A site that combines an exposed strand edge with a partly hydrophobic helix poses a double chemical problem: a binder must satisfy backbone hydrogen bonds while covering nonpolar side chains that lie among charged ones. The site examined here belongs to the bacterial type I-B CRISPR-associated protein Cas5. All structures and outcomes below were computed, and none was tested experimentally.

Target sequence: MKLLSFQFSGRYGHFLRAEGGASAPSYPVPPRTAIMGLMGALLGLEKDQPQQVLDPAYIALSGRLPQTHWHKTKLRKDPPAPLPLTVKKSQKGSTRSKHEKATLIAQEWLLNPYYTIWVSIPEPYLTELEQRLKERRWHFQPCLGLSEMMADLTYLGSDDASLLPEGVYESDSIFPKKDADLDMNKILKREIAIHSLRMPHAVTSGRVFSHTSYFVERDARPIPVKTGKAFKAGNATLLFL

Starting minibinder sequence: MLVRVTLEFGGRRHVYNPLSSDVTPADLAEYLREARREHGITVRDIESLEVEHFPDNPENERRLRRR

This is the structural model for those sequences.
Amino acid sequence: MKLLSFQFSGRYGHFLRAEGGASAPSYPVPPRTAIMGLMGALLGLEKDQPQQVLDPAYIALSGRLPQTHWHKTKLRKDPPAPLPLTVKKSQKGSTRSKHEKATLIAQEWLLNPYYTIWVSIPEPYLTELEQRLKERRWHFQPCLGLSEMMADLTYLGSDDASLLPEGVYESDSIFPKKDADLDMNKILKREIAIHSLRMPHAVTSGRVFSHTSYFVERDARPIPVKTGKAFKAGNATLLFL
Amino acid sequence: MLVRVTLEFGGRRHVYNPLSSDVTPADLAEYLREARREHGITVRDIESLEVEHFPDNPENERRLRRR
């Protein structure tokens, strides 16, 4: 299986984790659905098409969890929808703030996000993506979540990935908990910080998201695992999102 | 070498402090087996697992023994 690899990085990132609410937390890494959207933007696919035409996609992701900063931004509210409502402002004070419609919200910004991505997608898209990465030619500007958070993409090359037999390996990539067992004996004998992370895996044309739980290492150190689903690609040992 | 293990699952945080200095991977493995027996908790239920190594010197021993 042919894998392309590239770095996906920038000064800031924001992969919105939840809808609604008074704050906007970020995933610390791009979810699989965001990487599908990134490839669609590079290829010039229409808004919902990446999830339809780029599967089956094989996507591996590595990167340290970036530091974060909570950034306050002003949100000016449009007039309410035709219906309610409503919020009643404090009836006791009857405040007169003319800018109560401009609400400060906190967004979690990732600082200097820096990821390595490996991908294999169906032809003709794999060949076209490789060419665009080599030429630094994008249909839409790549972004780290928000459109003003411009991304830099650096093509690293291509490798043939081969399935490894069931055994003990060190995963260089973030992986679904269902795809590998942690090798606790090896883990306990090294410095390592493993976290659980639940992220979107796929979205249907009806906008229904499915999620998967992953293990991720804080500093992108390899995670000892036992698995039959690992692939060797160049010097990397990979499990796919 | 001093080793600290911090494990989170089920909303609970467990610190295996090497301040007893003799905590081994086997001791932690026994704890995980017991958690599975009593609570049905598996390795996949782990929310986080951190293993830290510190040089074995008086400053680190003091720092790690305070808690």

The binder had 67 residues, so every residue numbered 177 or higher belongs to the target; all others named are the binder's. In the starting model, the binder's third strand paired with target residues Ile192 to Ser196, the preceding loop reached Lys177, and its first helix lay against Leu188. Each variant was made from the best design so far, the incumbent.

## Variant 1: L32Y/S48I

Leu32 in the binder helix grazed Met184, and Ser48 in the pairing strand lay against His195. The predicted consequence of L32Y/S48I was greatly weakened binding. No reliable pose emerged, and the starting design was kept. Either larger side chain may have crowded the interface.

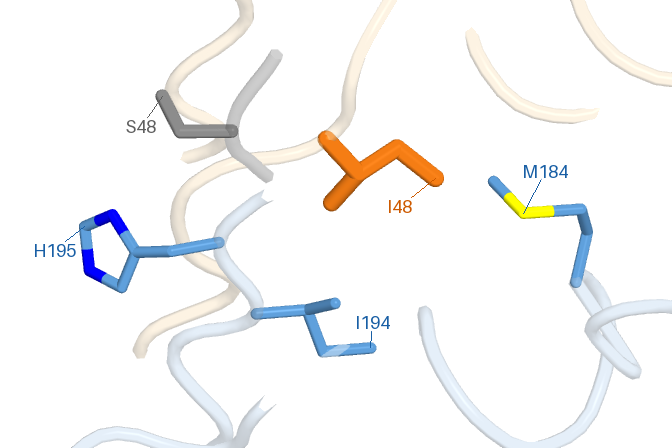
S48I laid onto the earlier pose near Met184, Ile194 and His195, with the old side chain gray, the new one orange and target residues blue. Each close-up shows one of several predicted models, with close polar atoms joined by dashes; only those that persist from model to model count as bonds in the text.

## Variant 2: L28Y

Leu28, also in the helix, rested on Leu188. L28Y was computed to be roughly affinity-neutral and was not retained. The tyrosine reached Met184 as well as Leu188, suggesting that a ring fitted here without offering a net benefit.

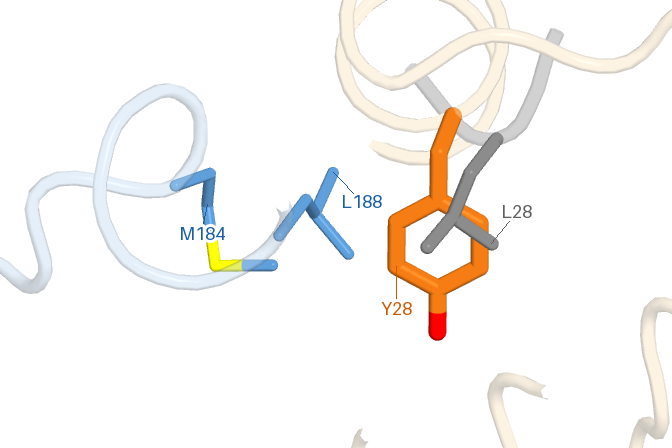
L28Y beside target Met184 and Leu188.

## Variant 3: P25Y/R33E/A35V/V51Y

In the helix, Pro25 touched Leu188 and Lys189, while Arg33 and Ala35 had no lasting target contact. Strand residue Val51 met Ile187, Leu188 and Arg190 and paired with Ile192. With P25Y/R33E/A35V/V51Y introduced, predicted affinity rose, and this variant became the incumbent.

Tyr25 kept the proline's contacts and added packing and a hydrogen bond with Glu191. Tyr51 hydrogen-bonded to the backbone of Ile187 and Ile192. Elsewhere, Leu32 settled on Leu188 and Ile46 engaged Met184 and Ser196, while Val5, Leu49 and Glu50 lost some packing. The tyrosines, each offering a ring and a hydroxyl, were plausible contributors, but no change was isolated.

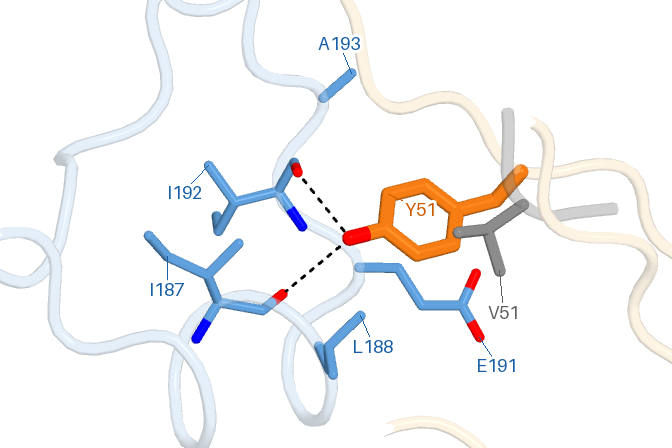
V51Y near target Ile187, Leu188, Glu191 and Ile192, with the old binder laid onto the new pose.

## Variant 4: Y25V/L28Y/L49Y/E50W

Tyr25 contacted Leu188, Lys189 and Glu191, and Leu28 brushed Leu188. On the strand, Leu49 paired with Ile194, while Glu50 hydrogen-bonded to His195 and formed a salt bridge with Arg218. In predicted binding, Y25V/L28Y/L49Y/E50W greatly underperformed the incumbent and was discarded. It could not be placed with confidence, perhaps because it removed the salt-bridging charge and put bulky rings on the pairing strand.

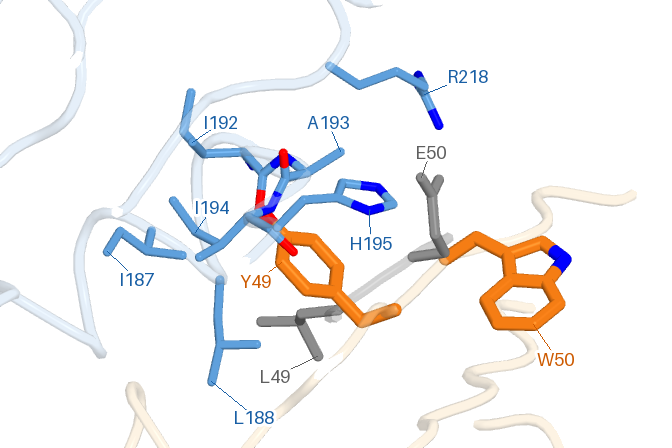
L49Y/E50W laid onto the earlier pose near target Ile194, His195 and Arg218.

## Variant 5: L49I

Leu49 was joined to Ile194 backbone to backbone. When L49I was introduced, the computed verdict for binding was impairment, so leucine stayed. The pairing survived, but Ile46 lost its hydrogen bond to Ser196 and His53 its packing against Glu191. Branching nearer the backbone may have shifted the strand in this particular design.

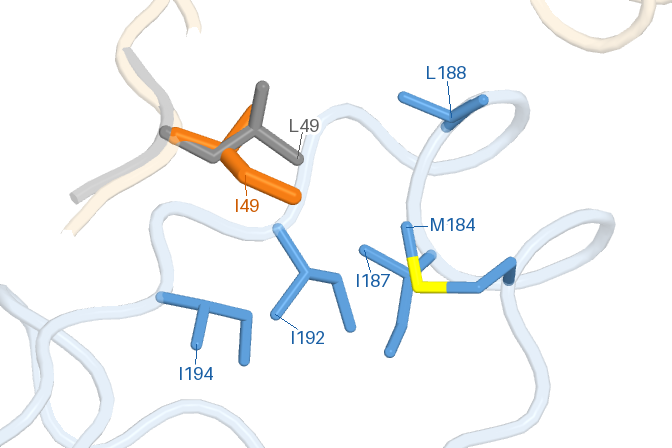
L49I among target Met184, Ile187 and Ile194.

## Variant 6: L28E

Leu28 made only glancing contact with Leu188. The modelled consequence of L28E was weakened binding, and the change was dropped. Glutamate touched Leu188 just as lightly, so contacts did not explain the result. A carboxylate beside a hydrophobic patch may have been costly to desolvate.

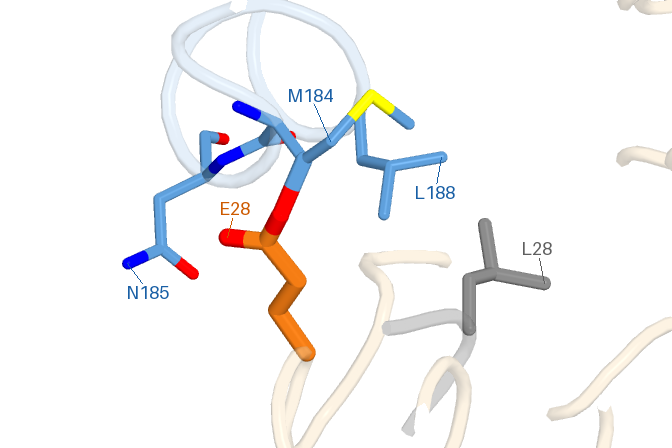
L28E near target Met184, Asn185 and Leu188, with the old binder laid onto the new pose.

## Variant 7: R36M

Arg36 sat in the helix without a persistent target partner. R36M was predicted to be affinity-enhancing and was carried forward. Methionine found no partner either, and Arg44 stopped packing against Lys177. The contacts left the gain unexplained, although an effect on the binder's own packing or charge was possible.

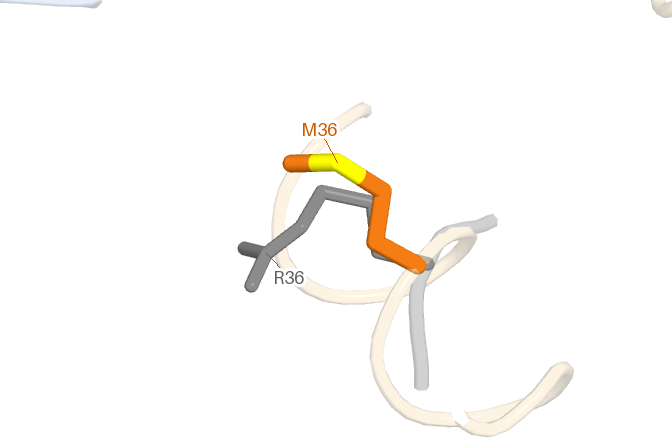
R36M, with no target residue close enough to be drawn.

## Variant 8: N17S/Y51V

Loop residue Asn17 had no stable target contact, whereas Tyr51 bonded to the backbone of Ile187 and Ile192 and touched Leu188 and Glu191. With N17S/Y51V introduced, computed affinity rose, giving a new incumbent.

The restored valine lay against Ile187, Leu188 and Ile192 and resumed backbone pairing with Ile192. Val5 and Leu28 closed onto Leu188, Val43 exchanged Met184 for Phe215, and Tyr25 released Glu191. A compact, strand-favoring valine may have allowed closer seating, though a contribution from Ser17 could not be excluded.

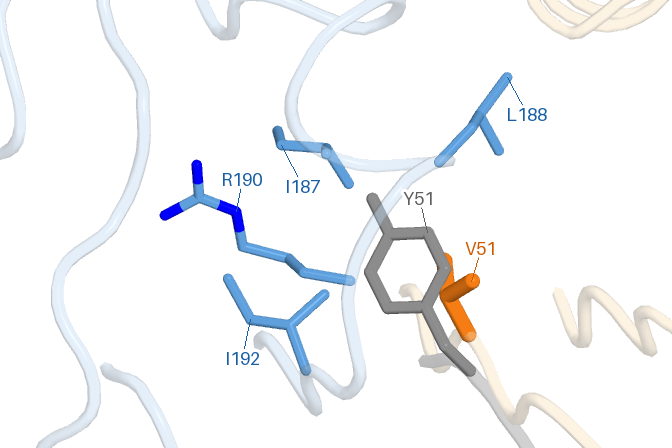
Y51V near target Ile187, Leu188 and Ile192, with the old binder laid onto the new pose.

## Variant 9: Y25L/R44A/E47K/E50A

Tyr25 covered Leu188 and Lys189, and loop residue Arg44 bonded to Lys177 and touched Lys178. Glu47 paired with Ser196, while Glu50 met Ala193 and Arg218. Y25L/R44A/E47K/E50A fell far short of the incumbent in predicted binding and was set aside.

Backbone bonds at positions 44 and 47 persisted, but Leu25 missed Leu188, Ala44 missed Lys178, and Ala50 could not form the salt bridge. These losses probably outweighed new contacts of Ala29 with Asn185 and His53 with Glu191.

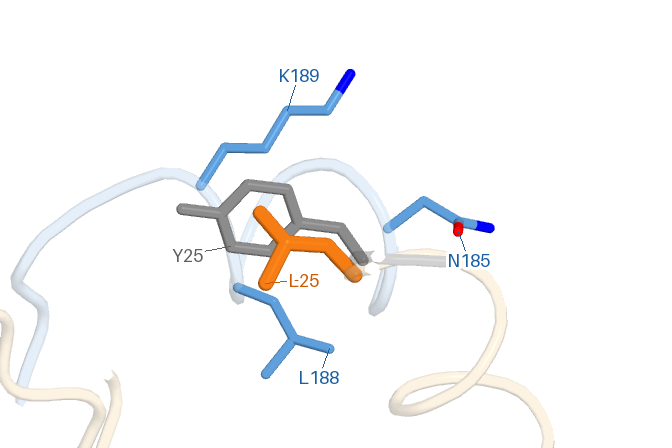
Y25L beside target Asn185, Leu188 and Lys189.

## Variant 10: L32E/E47W

Leu32 rested on Leu188, and the backbone of Glu47 paired with Ser196. For L32E/E47W, the predicted verdict was severe impairment of binding, and the incumbent stood. No dependable pose was obtained. Charge near Leu188 was a plausible cause, as with L28E, but the tryptophan may also have contributed.

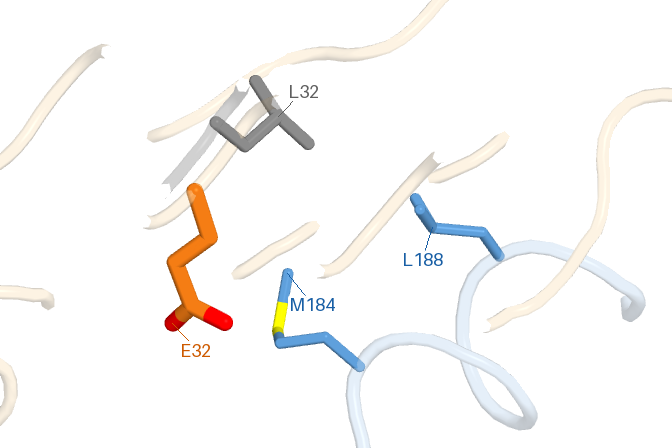
L32E laid onto the earlier pose beside target Met184 and Leu188.

## Variant 11: Y25S/L49I/V51Q/E52L

Tyr25 lay over Leu188 and Lys189, Leu49 touched Met184, Val51 sat among Ile187, Leu188 and Ile192, and Glu52 skimmed Glu191. The expected consequence of Y25S/L49I/V51Q/E52L was much weaker binding, so none of the changes was kept.

Ser25 added a hydrogen bond to Asn185 and Ile49 packed more widely, while Leu52 had no steady partner. Gln51 still bonded to Ile192 but gave up the hydrophobic cluster for Glu191. Val5 and Leu32 also left Leu188, although Val3 reached it. A polar residue in that cluster may have been the main liability.

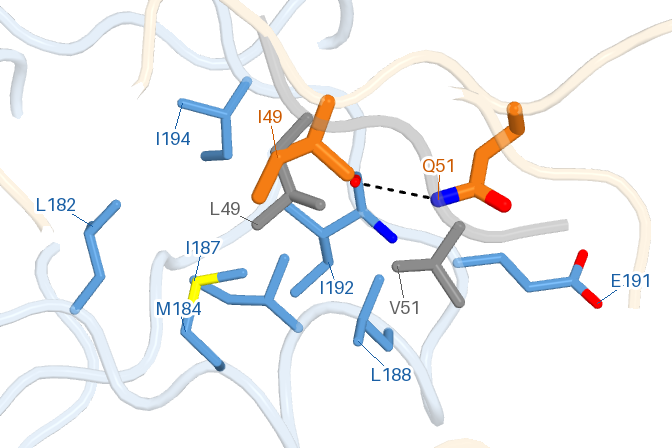
L49I/V51Q among target Met184, Ile187, Leu188, Glu191 and Ile192.

## Variant 12: Y25Q/R44E/E47N/E50F

Tyr25 contacted Leu188 and Lys189, Arg44 met Lys177 and Lys178, Glu47 paired with Ser196, and Glu50 bridged to Arg218. Y25Q/R44E/E47N/E50F was modelled as strongly affinity-reducing and was rejected.

Gln25 kept only Lys189, and Phe50 lay on Ala193 and His195 without a salt bridge. Glu44 and Asn47 retained the backbone bonds, but His53 lost its bond to Leu188. As in variant 9, backbone pairing apparently could not compensate for the altered side chains.

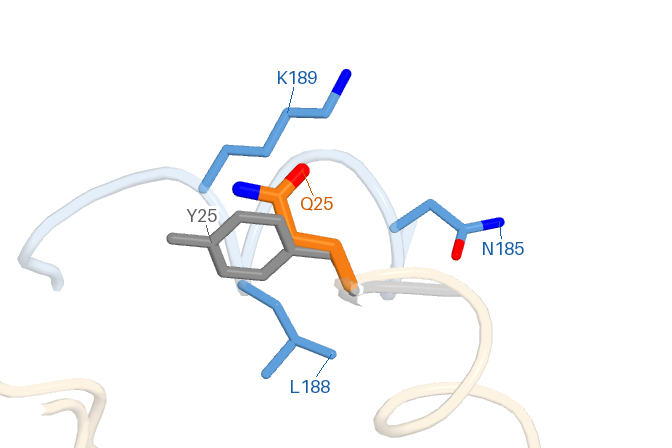
Y25Q beside target Asn185, Leu188 and Lys189.

## Variant 13: D27S/L49I

Helix residue Asp27 had no regular target contact, while Leu49 touched Met184 and paired with Ile194. With D27S/L49I introduced, predicted affinity held about steady, and the incumbent remained. Ile49 preserved both interactions, Ala26 gained a backbone bond to Asn185, and Glu50 left Ala193. The contrast with variant 5 suggested that the cost of isoleucine depended on the surrounding sequence.

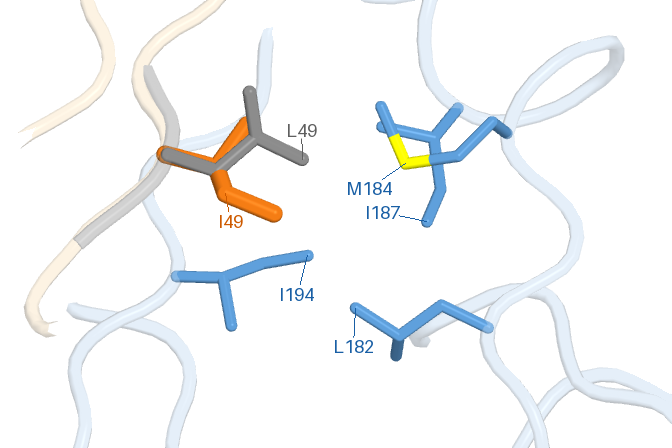
L49I near target Leu182, Met184, Ile187 and Ile194.

## Variant 14: L28F/A29F/L49Y/E50L

Leu28 touched Leu188, and neighboring Ala29 grazed Met184, Asn185 and Leu188. Leu49 engaged Met184 and Ile194, and Glu50 engaged Ala193 and Arg218. In computed binding, L28F/A29F/L49Y/E50L trailed the incumbent by a wide margin and was not adopted. Its pose was unresolved, as in variant 4, which also combined Tyr49 with loss of Glu50. Crowding and the missing charge were both possible causes.

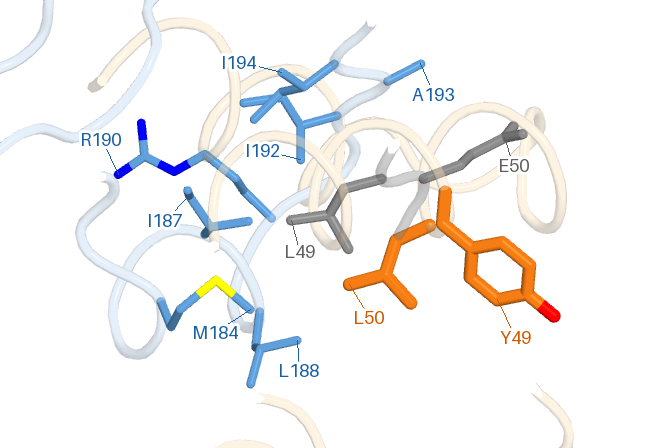
L49Y/E50L laid onto the earlier pose near target Met184, Ala193 and Ile194.

## Variant 15: E8T/D27S

Neither Glu8, in the first strand, nor Asp27, in the helix, consistently touched the target. When E8T/D27S was introduced, the predicted verdict for binding was essentially no change, and the incumbent was kept. The new residues also stayed off the interface, suggesting that these charges mattered little.

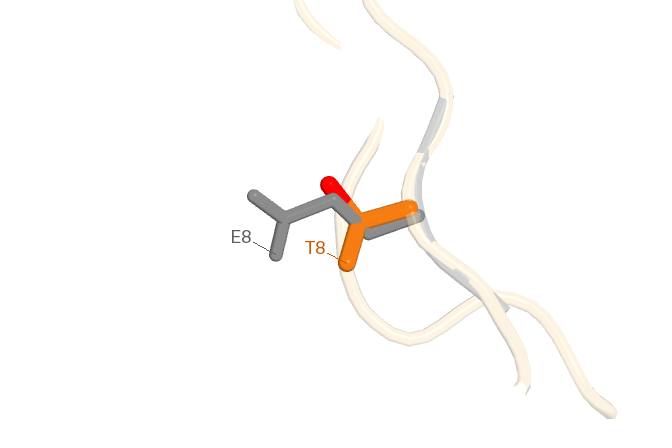
E8T, with no target residue near enough to be shown.

## Variant 16: D27E/H53F

Asp27 lay outside the interface. His53, on the pairing strand, hydrogen-bonded to the backbone of Leu188 and Arg190 and rested against Lys189 and Arg190. The computed consequence of D27E/H53F was weakened binding, and the pair was dropped.

Glu27 made no steady contact. Phe53 packed along Lys189, Arg190 and Glu191 and kept its backbone bond to Glu191, but its ring could not replace the imidazole's hydrogen bonds. That loss was the likelier cause, though it was not tested alone.

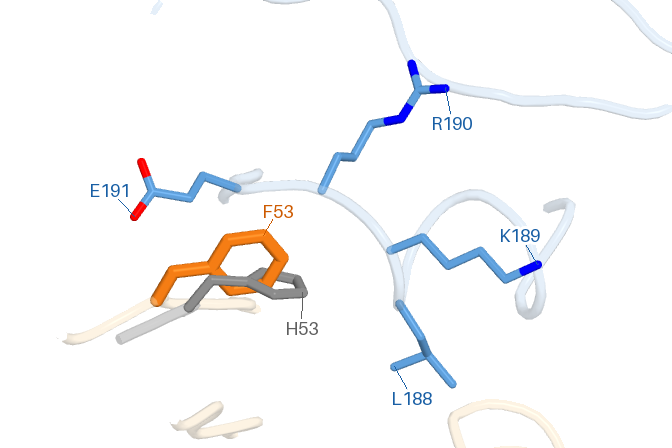
H53F beside target Leu188, Lys189, Arg190 and Glu191.

## Variant 17: Y25F/E47V

Tyr25 lay against Leu188 and Lys189, and Glu47 paired with Ser196. Y25F/E47V was predicted to be strongly affinity-reducing and was not retained. Both replacements kept those contacts, and only the backbone bond from His53 to Glu191 disappeared, which hardly explained so large a drop. The tyrosine hydroxyl or the glutamate charge may have mattered indirectly.

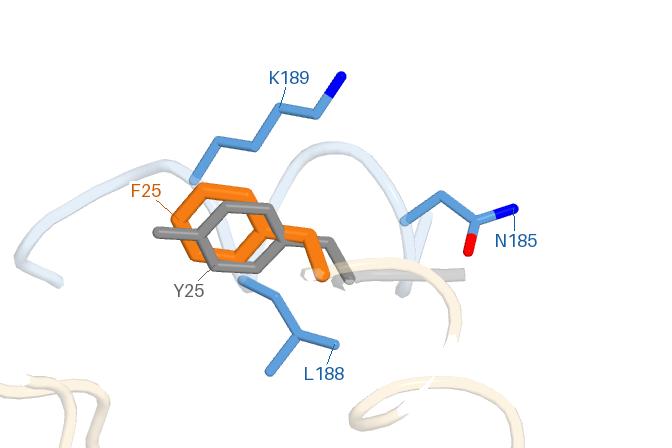
Y25F beside target Asn185, Leu188 and Lys189.

## The resulting design

Variant 8 was the best overall, with far better predicted binding than the start and a confidently modelled interface. It carried N17S/P25Y/R33E/A35V/R36M, with position 51 returned to valine.

Final sequence: MLVRVTLEFGGRRHVYSPLSSDVTYADLAEYLEEVMREHGITVRDIESLEVEHFPDNPENERRLRRR

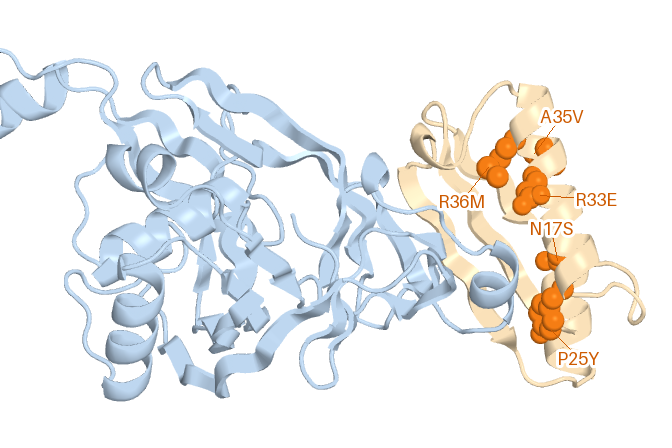
The whole final complex, with the target pale blue, the binder pale orange and side chains that differ from the start as orange spheres.

The predictions favored a binder strand whose positions 47, 49 and 51 paired with target Ser196, Ile194 and Ile192, preceded by a loop whose backbone held Lys177. Along that strand they favored leucine at 49 against Met184, glutamate at 50 opposite Arg218, a compact nonpolar residue at 51 and a hydrogen-bonding histidine at 53. Target Leu188 formed the hydrophobic center, enclosed by binder Val5, Tyr25, Leu28, Leu32 and Val51.

Every variant that replaced Tyr25, Glu47 or Glu50 fared far worse, although always alongside other changes, so the predictions supported keeping them without establishing their separate worth. They disfavored a negative charge beside Leu188 and, less certainly, glutamine at 51 and bulky aromatic residues at 49 and 50.